# Reading a helical surface with a nanobody

How can a binder cover a greasy patch when charged side chains line its edges? Burying leucine, valine and methionine is favorable, but stripping water from a carboxylate or an amine is costly unless a polar partner takes its place. That is the problem on this largely helical face of a BAG domain-containing protein from flowering plants (Mesangiospermae).

Target sequence: MAGVKDMAKVVLLEDPASKERKLEQMKRDQGITKACEAIAGVRAEVSKLAEKVSALESAVREGKKVADKEFVVLTELLMVQLLKLDSIEAEGEAKVQRRIEVRRVQSFVENWTH

Starting nanobody (VHH): QVQLVESGGGPVEAGGSLRLSCAASGRTDGPPIMAWFRQAPGKEREFLSVLGQSGEPTSIADSVKGRFTMSRDPAKITVYLQMNGLKPEDTAVYYCAARTAALKIRGGGAVFVADWGQGTQVTVSS

Folding the sequences together gives this model.
């Protein structure tokens, strides 16, 4: 019994182990990207808080009375950013970026607790 | 260090209410900053609310403003999250978090230490 020969193009199939390694690498890369984006969001919020602190400091230099509560609120919001950074699972580049941002936020907090 | 235990989660129908509790222990001095976060399946952990050293709420996320209220029991080191008007999109694990003292490493490094509870599941059905 003679079979009909298939004229279809021969396609080199990727072996299953290689395909699995590519998938795992892609998942890791996506995780790093998501973490870096989350850290960038924290950085933007910290910058906004720093602007508010600068405005309060300018008001004090102009001799205006500024309630202690306003500084306490900004300090507490900075500490929330530290909690957000801690909640971000980070590896690779994201871990580097998280460490940098933690140090930046911590320096602001230290300046306000003196 | 602060040990945090959340409770009060569970299933609830849409439009319903739940009150979450977070009991903090192991403190020797003034209250830490305490906050609520949540994490829905497949999503990143979301900040909800913070209660500062003054005992007043300092911030609440826009997504839950007007529906969620954070408070504390002044006689105990317990914070609450009152959740009203619950929606299916509020389904998540809810976490209590506190910031403890930061440890400084000589040589310019700083270690931020945060304490997280194990979480309590809230499931809102239609």
């Amino acid at each position: 019994m003679a079979g009909v020969k298939d004229m279809a193009k021969v396609v080199l199939l990727e072996d299953p182990a290689s395909k699995e390694r590519k998938l795992e690498q892609m998942k890791r890369d996506q995780g790093i990207t998501k973490a870096c984006e989350a850290i960038a969001g924290v950085r933007a919020e910290v910058s906004k808080l720093a602007e508010k602190v600068s405005a309060l400091e300018s008001a004090v230099r102009e001799g205006k009375k500024v309630a202690d509560k306003e500084f306490v609120v900004l300090t507490e919001l900075l500490m929330v950013q530290l909690l957000k950074l801690d909640s971000i699972e980070a590896e690779g580049e994201a871990k580097v970026q998280r460490r940098i941002e933690v140090r930046r936020v911590q320096s602001f907090v230290e300046n306000w607790t003196h | 260090q602060v040990q945090l235990v959340e409770s009060g989660g569970g299933p609830v129908e849409a439009g319903g209410s739940l009150r979450l509790s977070c009991a903090a222990s192991g403190r020797t001095d003034g209250p830490p900053i305490m906050a609520w976060f949540r994490q829905a399946p497949g999503k990143e952990r979301e900040f909800l609310s913070v209660l500062g050293q003054s005992g007043e709420p300092t911030s609440i996320a826009d997504s839950v403003k007007g529906r969620f209220t954070m408070s504390r029991d002044p006689a105990k080191i317990t914070v609450y999250l009152q959740m009203n008007g619950l929606k299916p999109e509020d389904t998540a694990v809810y976490y209590c978090a506190a910031r403890t003292a930061a440890l400084k490493i000589r040589g310019g490094g700083a270690v931020f230490v945060a304490d997280w509870g194990q979480g309590t599941q809230v499931t809102v059905s239609s």

All structures and outcomes here express how a computer model sees the interface, and none is a laboratory measurement. Numbering runs sequentially along each chain, without an antibody scheme.

At the start, the binder's framework lies against target Val80, Leu83, Lys84, Asp86 and Ser87. Its three variable loops, CDR1, CDR2 and CDR3, reach target residues from Lys69 to Asp86. Every mutation is in the binder, and each variant is compared with the parent sequence, the best design so far.

## 1. What does p.Ser59Thr + p.Arg99Leu + p.Phe112Ile do in CDR2 and CDR3?

Result: The variant comes out far behind in the prediction. In the parent, binder Ser59 grazes target Leu77, binder Arg99 lies against target Met79 and Leu82, and binder Phe112 also meets that leucine. The variant has no reliable docking position, and the blame cannot be divided.

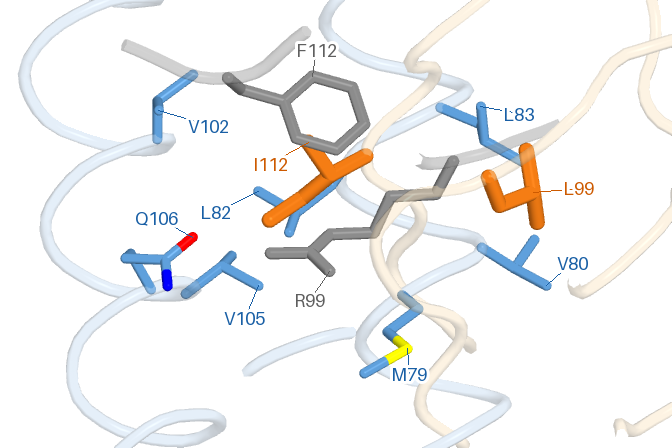
Mutations p.Phe112Ile and p.Arg99Leu are overlaid on the earlier pose near target Met79 and Leu82, with old side chains gray, new ones orange and target residues blue. Throughout, dashed lines are the polar contacts of just the one model drawn; only those that persist from model to model count as bonds in the text.

## 2. How does p.Ala35Val + p.Gln53Pro + p.Phe112Val fare across the three loops?

Result: It underperforms badly in silico, with no convincing pose. The parent's Ala35 brushes target Leu83, its Phe112 meets target Leu82, and its Gln53 backbone hydrogen-bonds to target Glu76. Proline cannot donate a backbone hydrogen bond, which may matter, although no mutation is isolated.

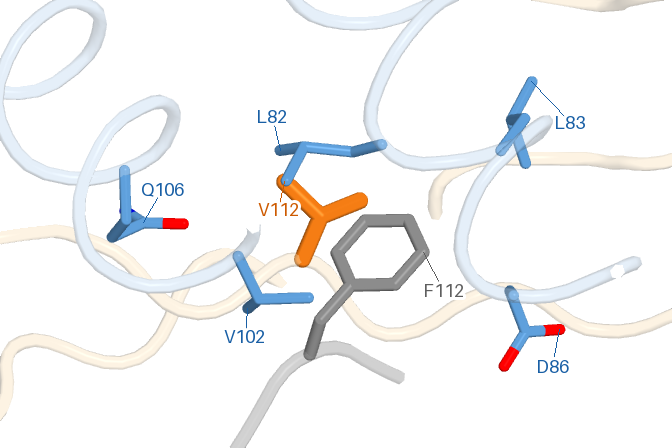
Mutation p.Phe112Val is overlaid on the earlier pose near target Leu82, Leu83 and Asp86.

## 3. What happens in CDR2 with p.Gly52Leu?

Result: Predicted affinity increases, and this variant becomes the parent sequence. Glycine hardly reaches target Glu76, whereas leucine rests against both Glu76 and Leu77, plausibly filling vacant space with nonpolar surface. The pose also shifts, costing contacts with target Val80, Leu83 and Lys84, so the effect extends beyond one position.

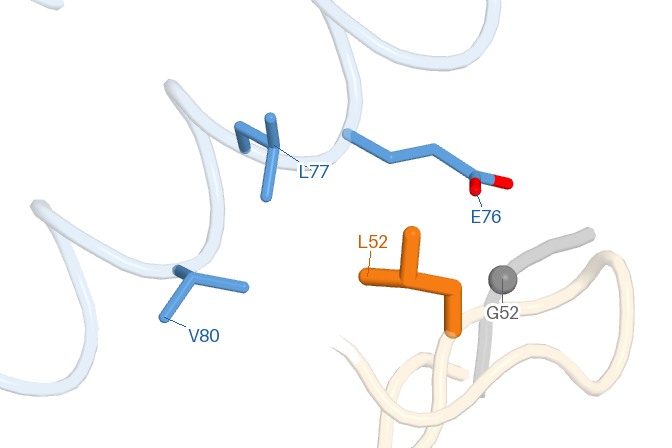
Mutation p.Gly52Leu is shown beside target Glu76, Leu77 and Val80.

## 4. What follows from p.Phe112Gly in CDR3?

Result: The variant comes out ahead in the prediction and is carried forward. Binder position 112 gives up target Leu82, but binder Arg99 gains contact with it. Framework Phe37 and Phe47 regain target Lys84 and Val80, while framework Trp116 loses its hydrogen bond to target Asp86. Removing the ring may let its neighbors settle better.

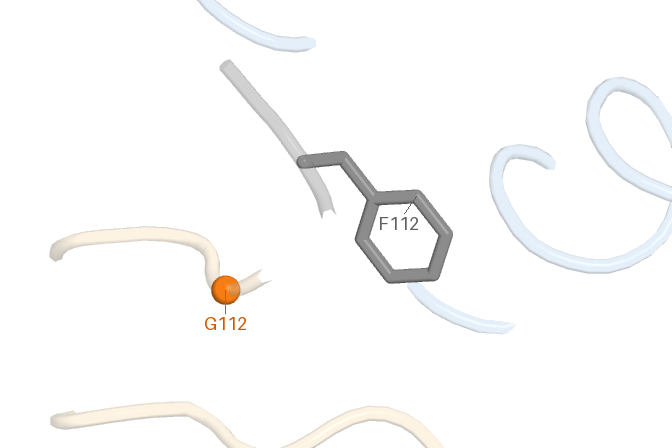
Mutation p.Phe112Gly is shown with the old binder overlaid on the new pose and no target residue close enough to draw.

## 5. How does CDR1 respond to p.Ala35Met?

Result: Predicted affinity decreases sharply. Alanine only skims target Leu83, while methionine presses on Val80 and Leu83. However, framework Phe37, Arg45 and Phe47 lose target Lys84, Ser87 and Val80, respectively. The longer side chain probably props the surfaces apart.

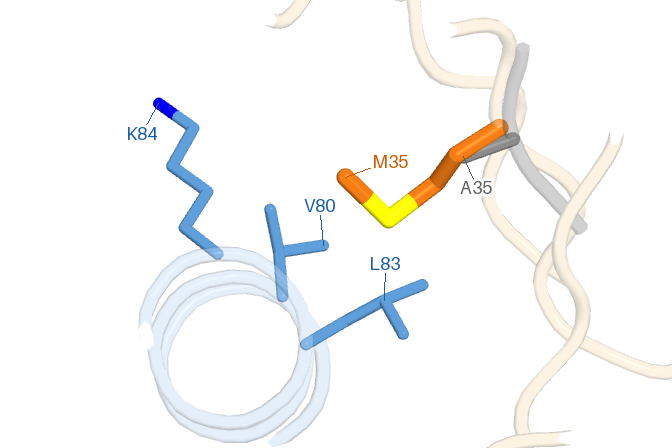
Mutation p.Ala35Met is shown with target Val80, Leu83 and Lys84.

## 6. What does p.Ile105Pro do in CDR3?

Result: The prediction is essentially unchanged, so the parent stays. Isoleucine has no lasting partner, and proline merely brushes target His114. Binder Leu52 regains target Leu77, to no evident benefit. Position 105 seems peripheral.

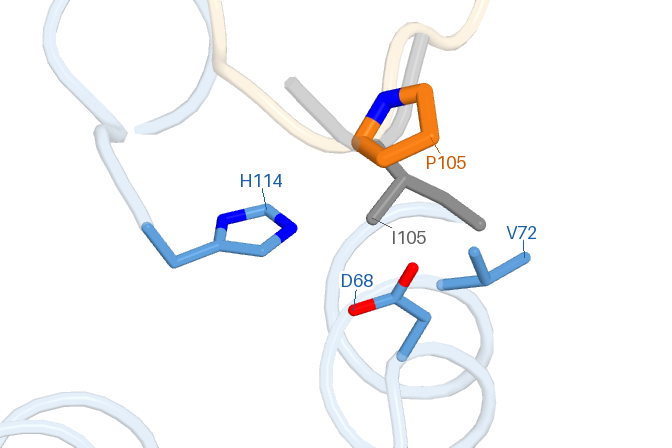
Mutation p.Ile105Pro is shown near target Asp68, Val72 and His114.

## 7. How does p.Gly108Leu + p.Val111Tyr + p.Gly112Phe fare in CDR3?

Result: It underperforms in silico. Binder Val111 nestles among target Met79, Leu82, Gln106 and Val109, but tyrosine only grazes Gln106, as does the restored phenylalanine. Binder position 108 loses its light touch on target Thr113 and His114, and binder Arg99 loses its salt bridge to target Asp86. The combined bulk may unseat the loop.

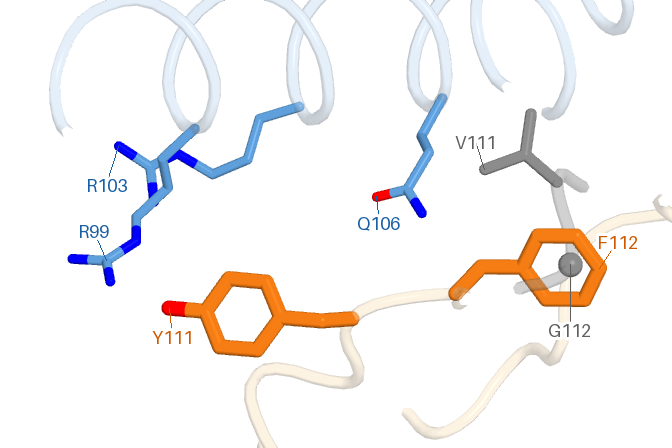
Mutations p.Val111Tyr and p.Gly112Phe are shown near target Arg103 and Gln106, with the old binder overlaid on the new pose.

## 8. What does p.Arg99Leu do on its own in CDR3?

Result: It comes out behind in the prediction. Arginine lays its carbon chain against target Leu82 and Leu83 while its charged tip pairs with Asp86. Leucine keeps the nonpolar contacts and adds target Met79, but cannot form the salt bridge. The pose shifts, and binder Val111 leaves target Met79 and Val109. Arginine's dual character appears useful here.

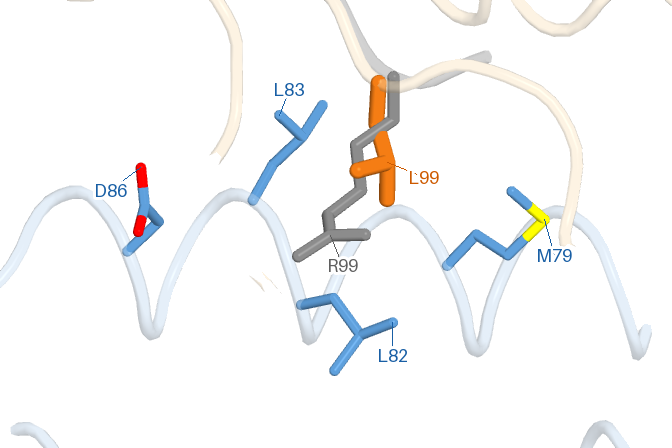
Mutation p.Arg99Leu is shown among target Met79, Leu82, Leu83 and Asp86.

## 9. And p.Ala101Leu, in the same loop?

Result: Predicted affinity holds about level, and the mutation is not kept. Leucine retains alanine's contact with target Met79 and adds Thr75. Meanwhile, target Asp86 trades its salt bridge with binder Arg99 for a hydrogen bond with binder Trp116. Gains and losses may cancel.

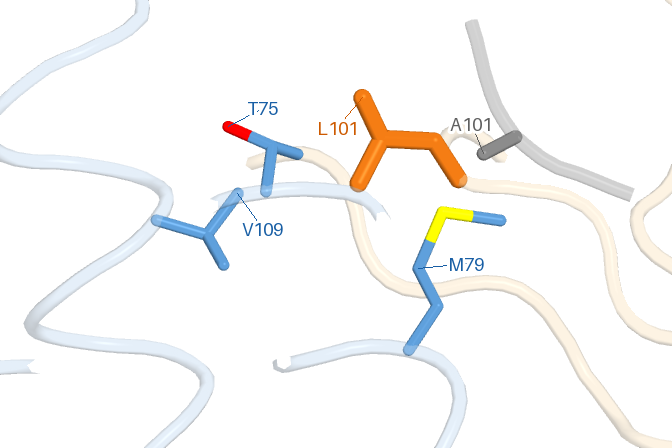
Mutation p.Ala101Leu is shown beside target Thr75, Met79 and Val109.

## 10. What follows from p.Gly107Asp in CDR3?

Result: Predicted affinity decreases. Glycine lightly touches target Thr113, whereas aspartate finds no steady partner. The pose moves, adding some contacts but separating binder Arg99 from its salt bridge and binder Val111 from target Met79. The loop may depend on glycine's conformational freedom.

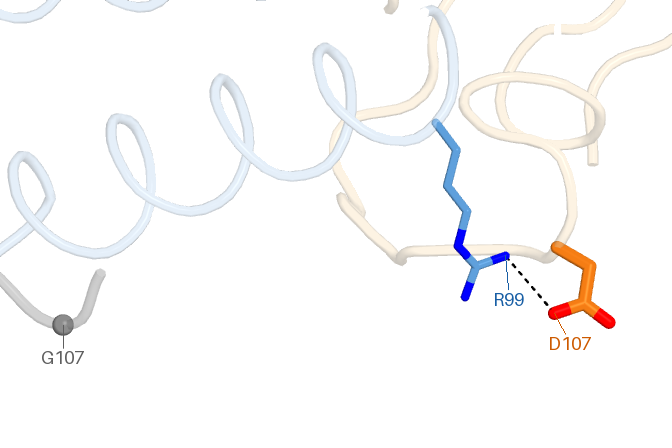
Mutation p.Gly107Asp is shown near target Arg99, with the old binder overlaid on the new pose.

## 11. What happens late in CDR3 with p.Ala114Arg?

Result: The variant falls far behind in the prediction. Both side chains lie against target Asp86, and arginine forms no salt bridge despite its complementary charge. The contacts do not explain the drop, though a shortage of room is possible.

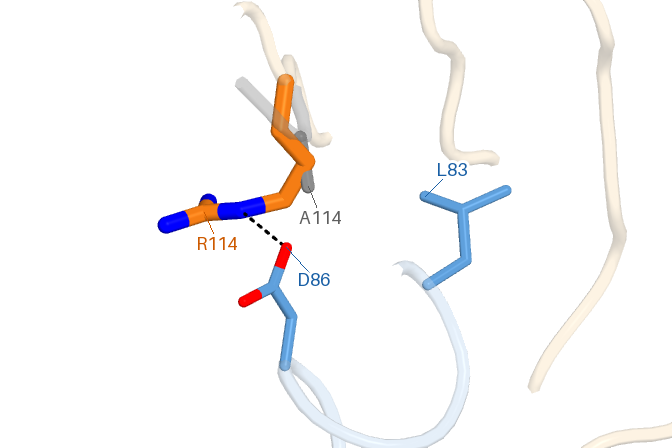
Mutation p.Ala114Arg is shown with target Leu83 and Asp86.

## 12. How does p.Ile33Arg fare in CDR1?

Result: In silico, it underperforms by a wide margin. Isoleucine rests on target Glu76 and Met79; arginine keeps Met79 and forms a salt bridge with Glu76. Binder Gly107 gains a backbone hydrogen bond to target Thr113, while framework Phe37 loses target Lys84. Burying a large charged group beside nonpolar surface may cost more than the ion pair repays.

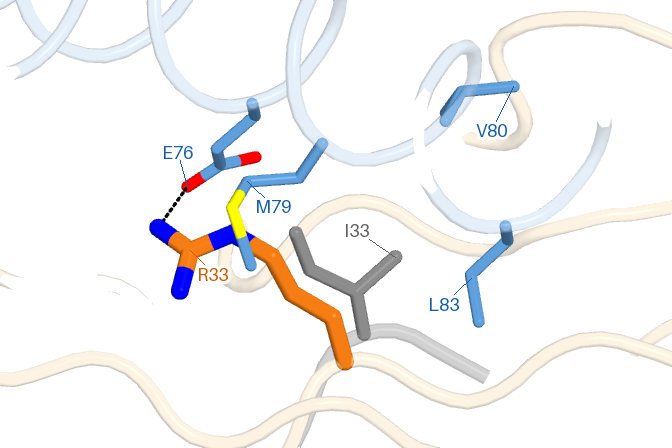
Mutation p.Ile33Arg is shown near target Glu76, Met79, Val80 and Leu83.

## 13. What does p.Gly107Ala + p.Gly112Tyr + p.Ala114Ile do to CDR3?

Result: Predicted affinity decreases steeply. Binder Tyr112 reaches target Leu82 and Gln106, binder Ile114 adds target Leu83, and binder position 107 leaves target Thr113. New hydrogen bonds form in a shifted pose, but binder Arg99 loses both target Leu82 and its salt bridge. Crowding is plausible, with no single culprit identifiable.

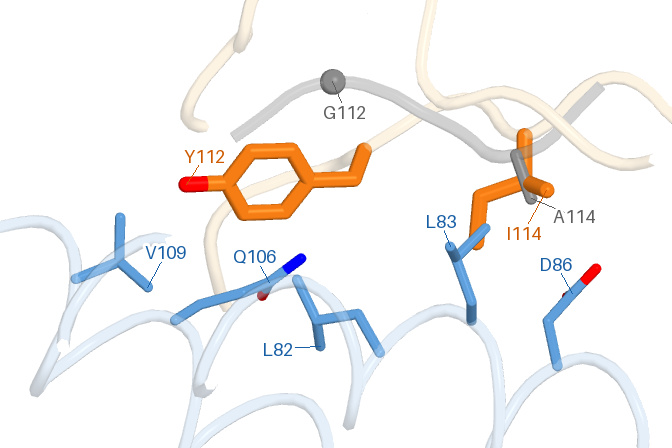
Mutations p.Ala114Ile and p.Gly112Tyr are shown with target Leu82, Leu83, Asp86 and Gln106.

## 14. How does CDR3 respond to p.Gly109Ile?

Result: The variant roughly ties in silico, leaving the parent in place. Glycine's backbone hydrogen bond to target Thr113 gives way to isoleucine packing against target Val109, while binder Val111 loses target Met79 and Gln106. The exchange appears even.

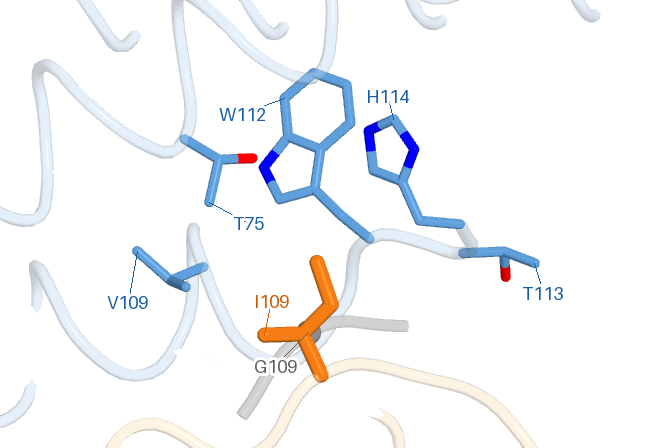
Mutation p.Gly109Ile is shown near target Val109, Trp112, Thr113 and His114.

## 15. What follows from p.Ala114Trp in CDR3?

Result: It comes out far behind in the prediction. Tryptophan meets target Leu83 in place of alanine's partner, Asp86. Binder Ile33, Phe37 and Arg45 lose target Met79, Lys84 and Ser87, respectively. Together with the arginine and isoleucine variants, this suggests that position 114 has little room.

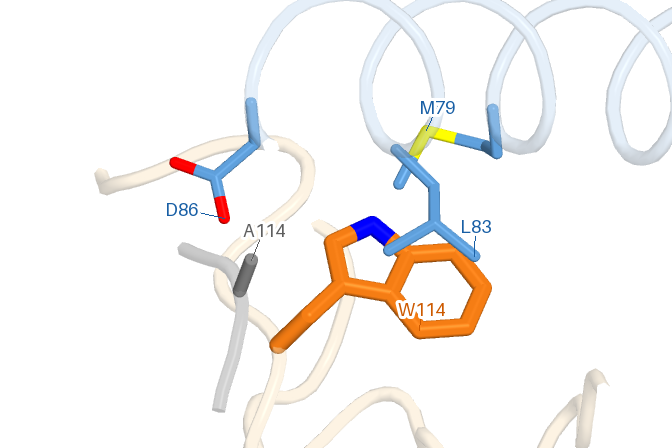
Mutation p.Ala114Trp is shown beside target Met79, Leu83 and Asp86.

## 16. How does p.Leu52Arg + p.Ser54His + p.Gly112Pro fare in CDR2 and CDR3?

Result: It underperforms heavily in silico. Binder Arg52 touches target Glu76 and Leu77 without forming a salt bridge. Binder His54 preserves serine's hydrogen bonds to target Glu76 and adds Val72. Proline, like glycine, has no steady partner, but neighboring Val111 loses target Met79 and Leu82. Either the new charge or a stiffened loop could be responsible.

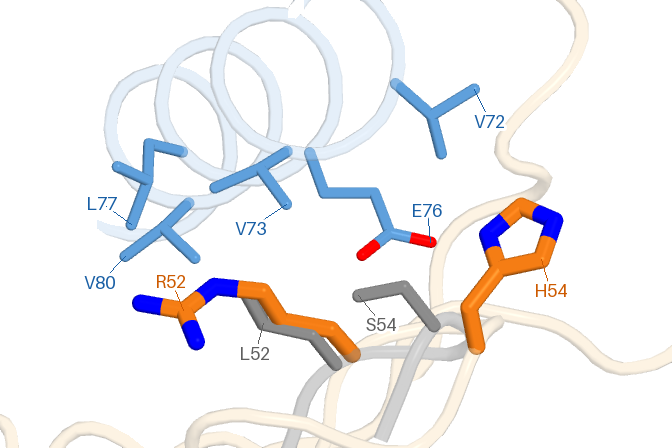
Mutations p.Leu52Arg and p.Ser54His are shown with target Val72, Glu76 and Leu77.

## 17. What does p.Pro32Ser + p.Ile33Val + p.Thr100Ser do in CDR1 and CDR3?

Result: It outperforms the parent sequence in silico, and all three mutations are kept. Unlike proline, binder Ser32 has a backbone NH, and its backbone hydrogen-bonds to target Glu76. Binder Val33 retains target Glu76 and Met79 and adds Val80, which framework Phe47 loses. Binder Pro31 settles onto target Val72, Thr75 and Glu76, while binder position 100 still only skims target Met79. A better seated CDR1 is a reasonable inference, but the credit belongs to the set.

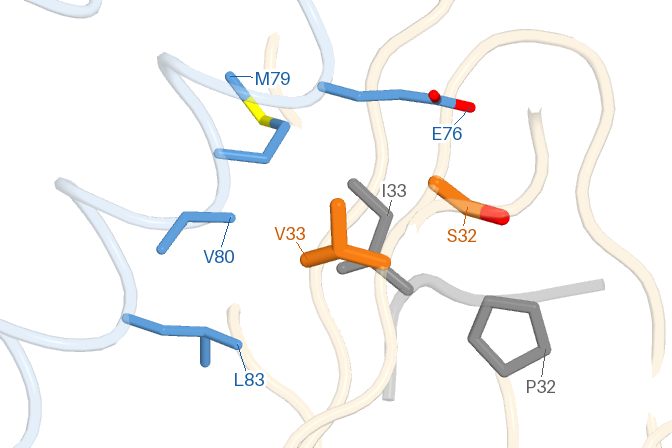
Mutations p.Ile33Val and p.Pro32Ser are shown near target Glu76, Met79 and Val80.

## 18. What does p.Arg99Leu do in this new background?

Result: Predicted affinity decreases again. Leucine preserves the packing against target Met79, Leu82 and Leu83 but forfeits the Asp86 salt bridge. The pose shifts and binder Pro31 loses its contacts. New hydrogen bonds to target Asp86 from binder Gly112 and Trp116 apparently do not compensate.

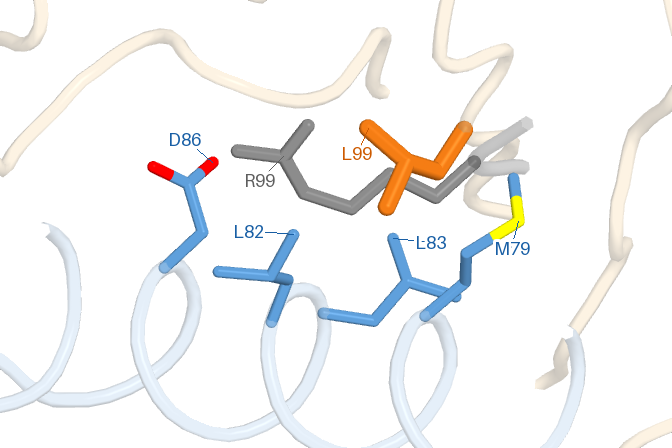
Mutation p.Arg99Leu is shown with target Met79, Leu82, Leu83 and Asp86.

## 19. What happens in CDR2 with p.Glu56Gly?

Result: Predicted affinity barely moves, and the parent is retained. Glycine gives up glutamate's salt bridge to target Lys69 and its contact with Val73, and binder Pro31 again disengages. These contacts at the rim seem dispensable, perhaps because water competes well for exposed charges.

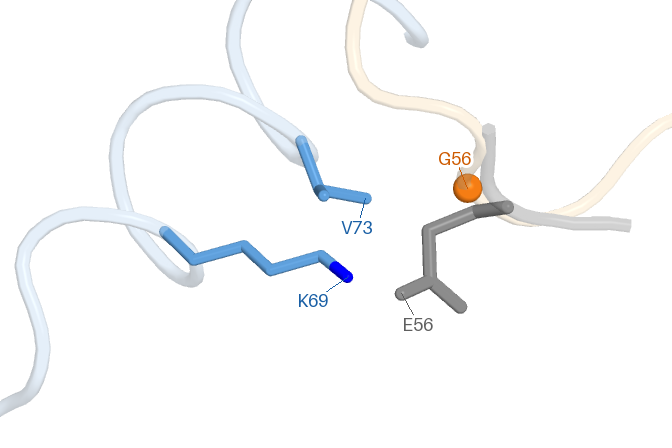
Mutation p.Glu56Gly is shown beside target Lys69 and Val73.

## What does this target want?

The best design is variant 17, carrying p.Pro32Ser + p.Ile33Val + p.Gly52Leu + p.Thr100Ser + p.Phe112Gly. It comes out far ahead of the start in the prediction, with a confidently modelled interface.

Final sequence: QVQLVESGGGPVEAGGSLRLSCAASGRTDGPSVMAWFRQAPGKEREFLSVLLQSGEPTSIADSVKGRFTMSRDPAKITVYLQMNGLKPEDTAVYYCAARSAALKIRGGGAVGVADWGQGTQVTVSS

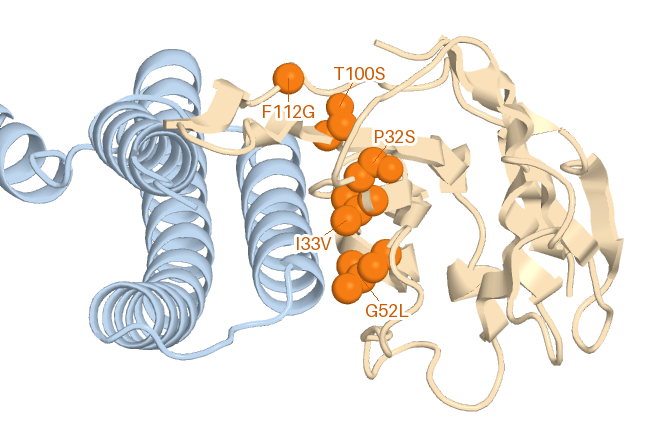
The whole final complex is shown with the target pale blue, the binder pale orange and side chains that differ from the start as orange spheres.

The predictions favor a close nonpolar fit over target Met79, Val80, Leu82 and Leu83, supplied by compact binder residues such as Val33, Val50 and Val111. Framework Phe37, Arg45, Phe47 and Trp116 extend the cover toward target Lys84 and Ser87.

For target Glu76, they favor hydrogen bonds from binder Ser32, Gln53 and Ser54, with a leucine packed alongside at position 52. For target Asp86, they favor binder Arg99, which pairs with the charge while covering the neighboring leucines. The salt bridge to target Lys69 appears optional.

The predictions also favor keeping the binder small at Ala35, Gly107, Gly112 and Ala114. Avoid bulk at those positions, arginine at 33 and leucine at 99. On this surface, a new contact seems to help only when the rest of the interface can accommodate it.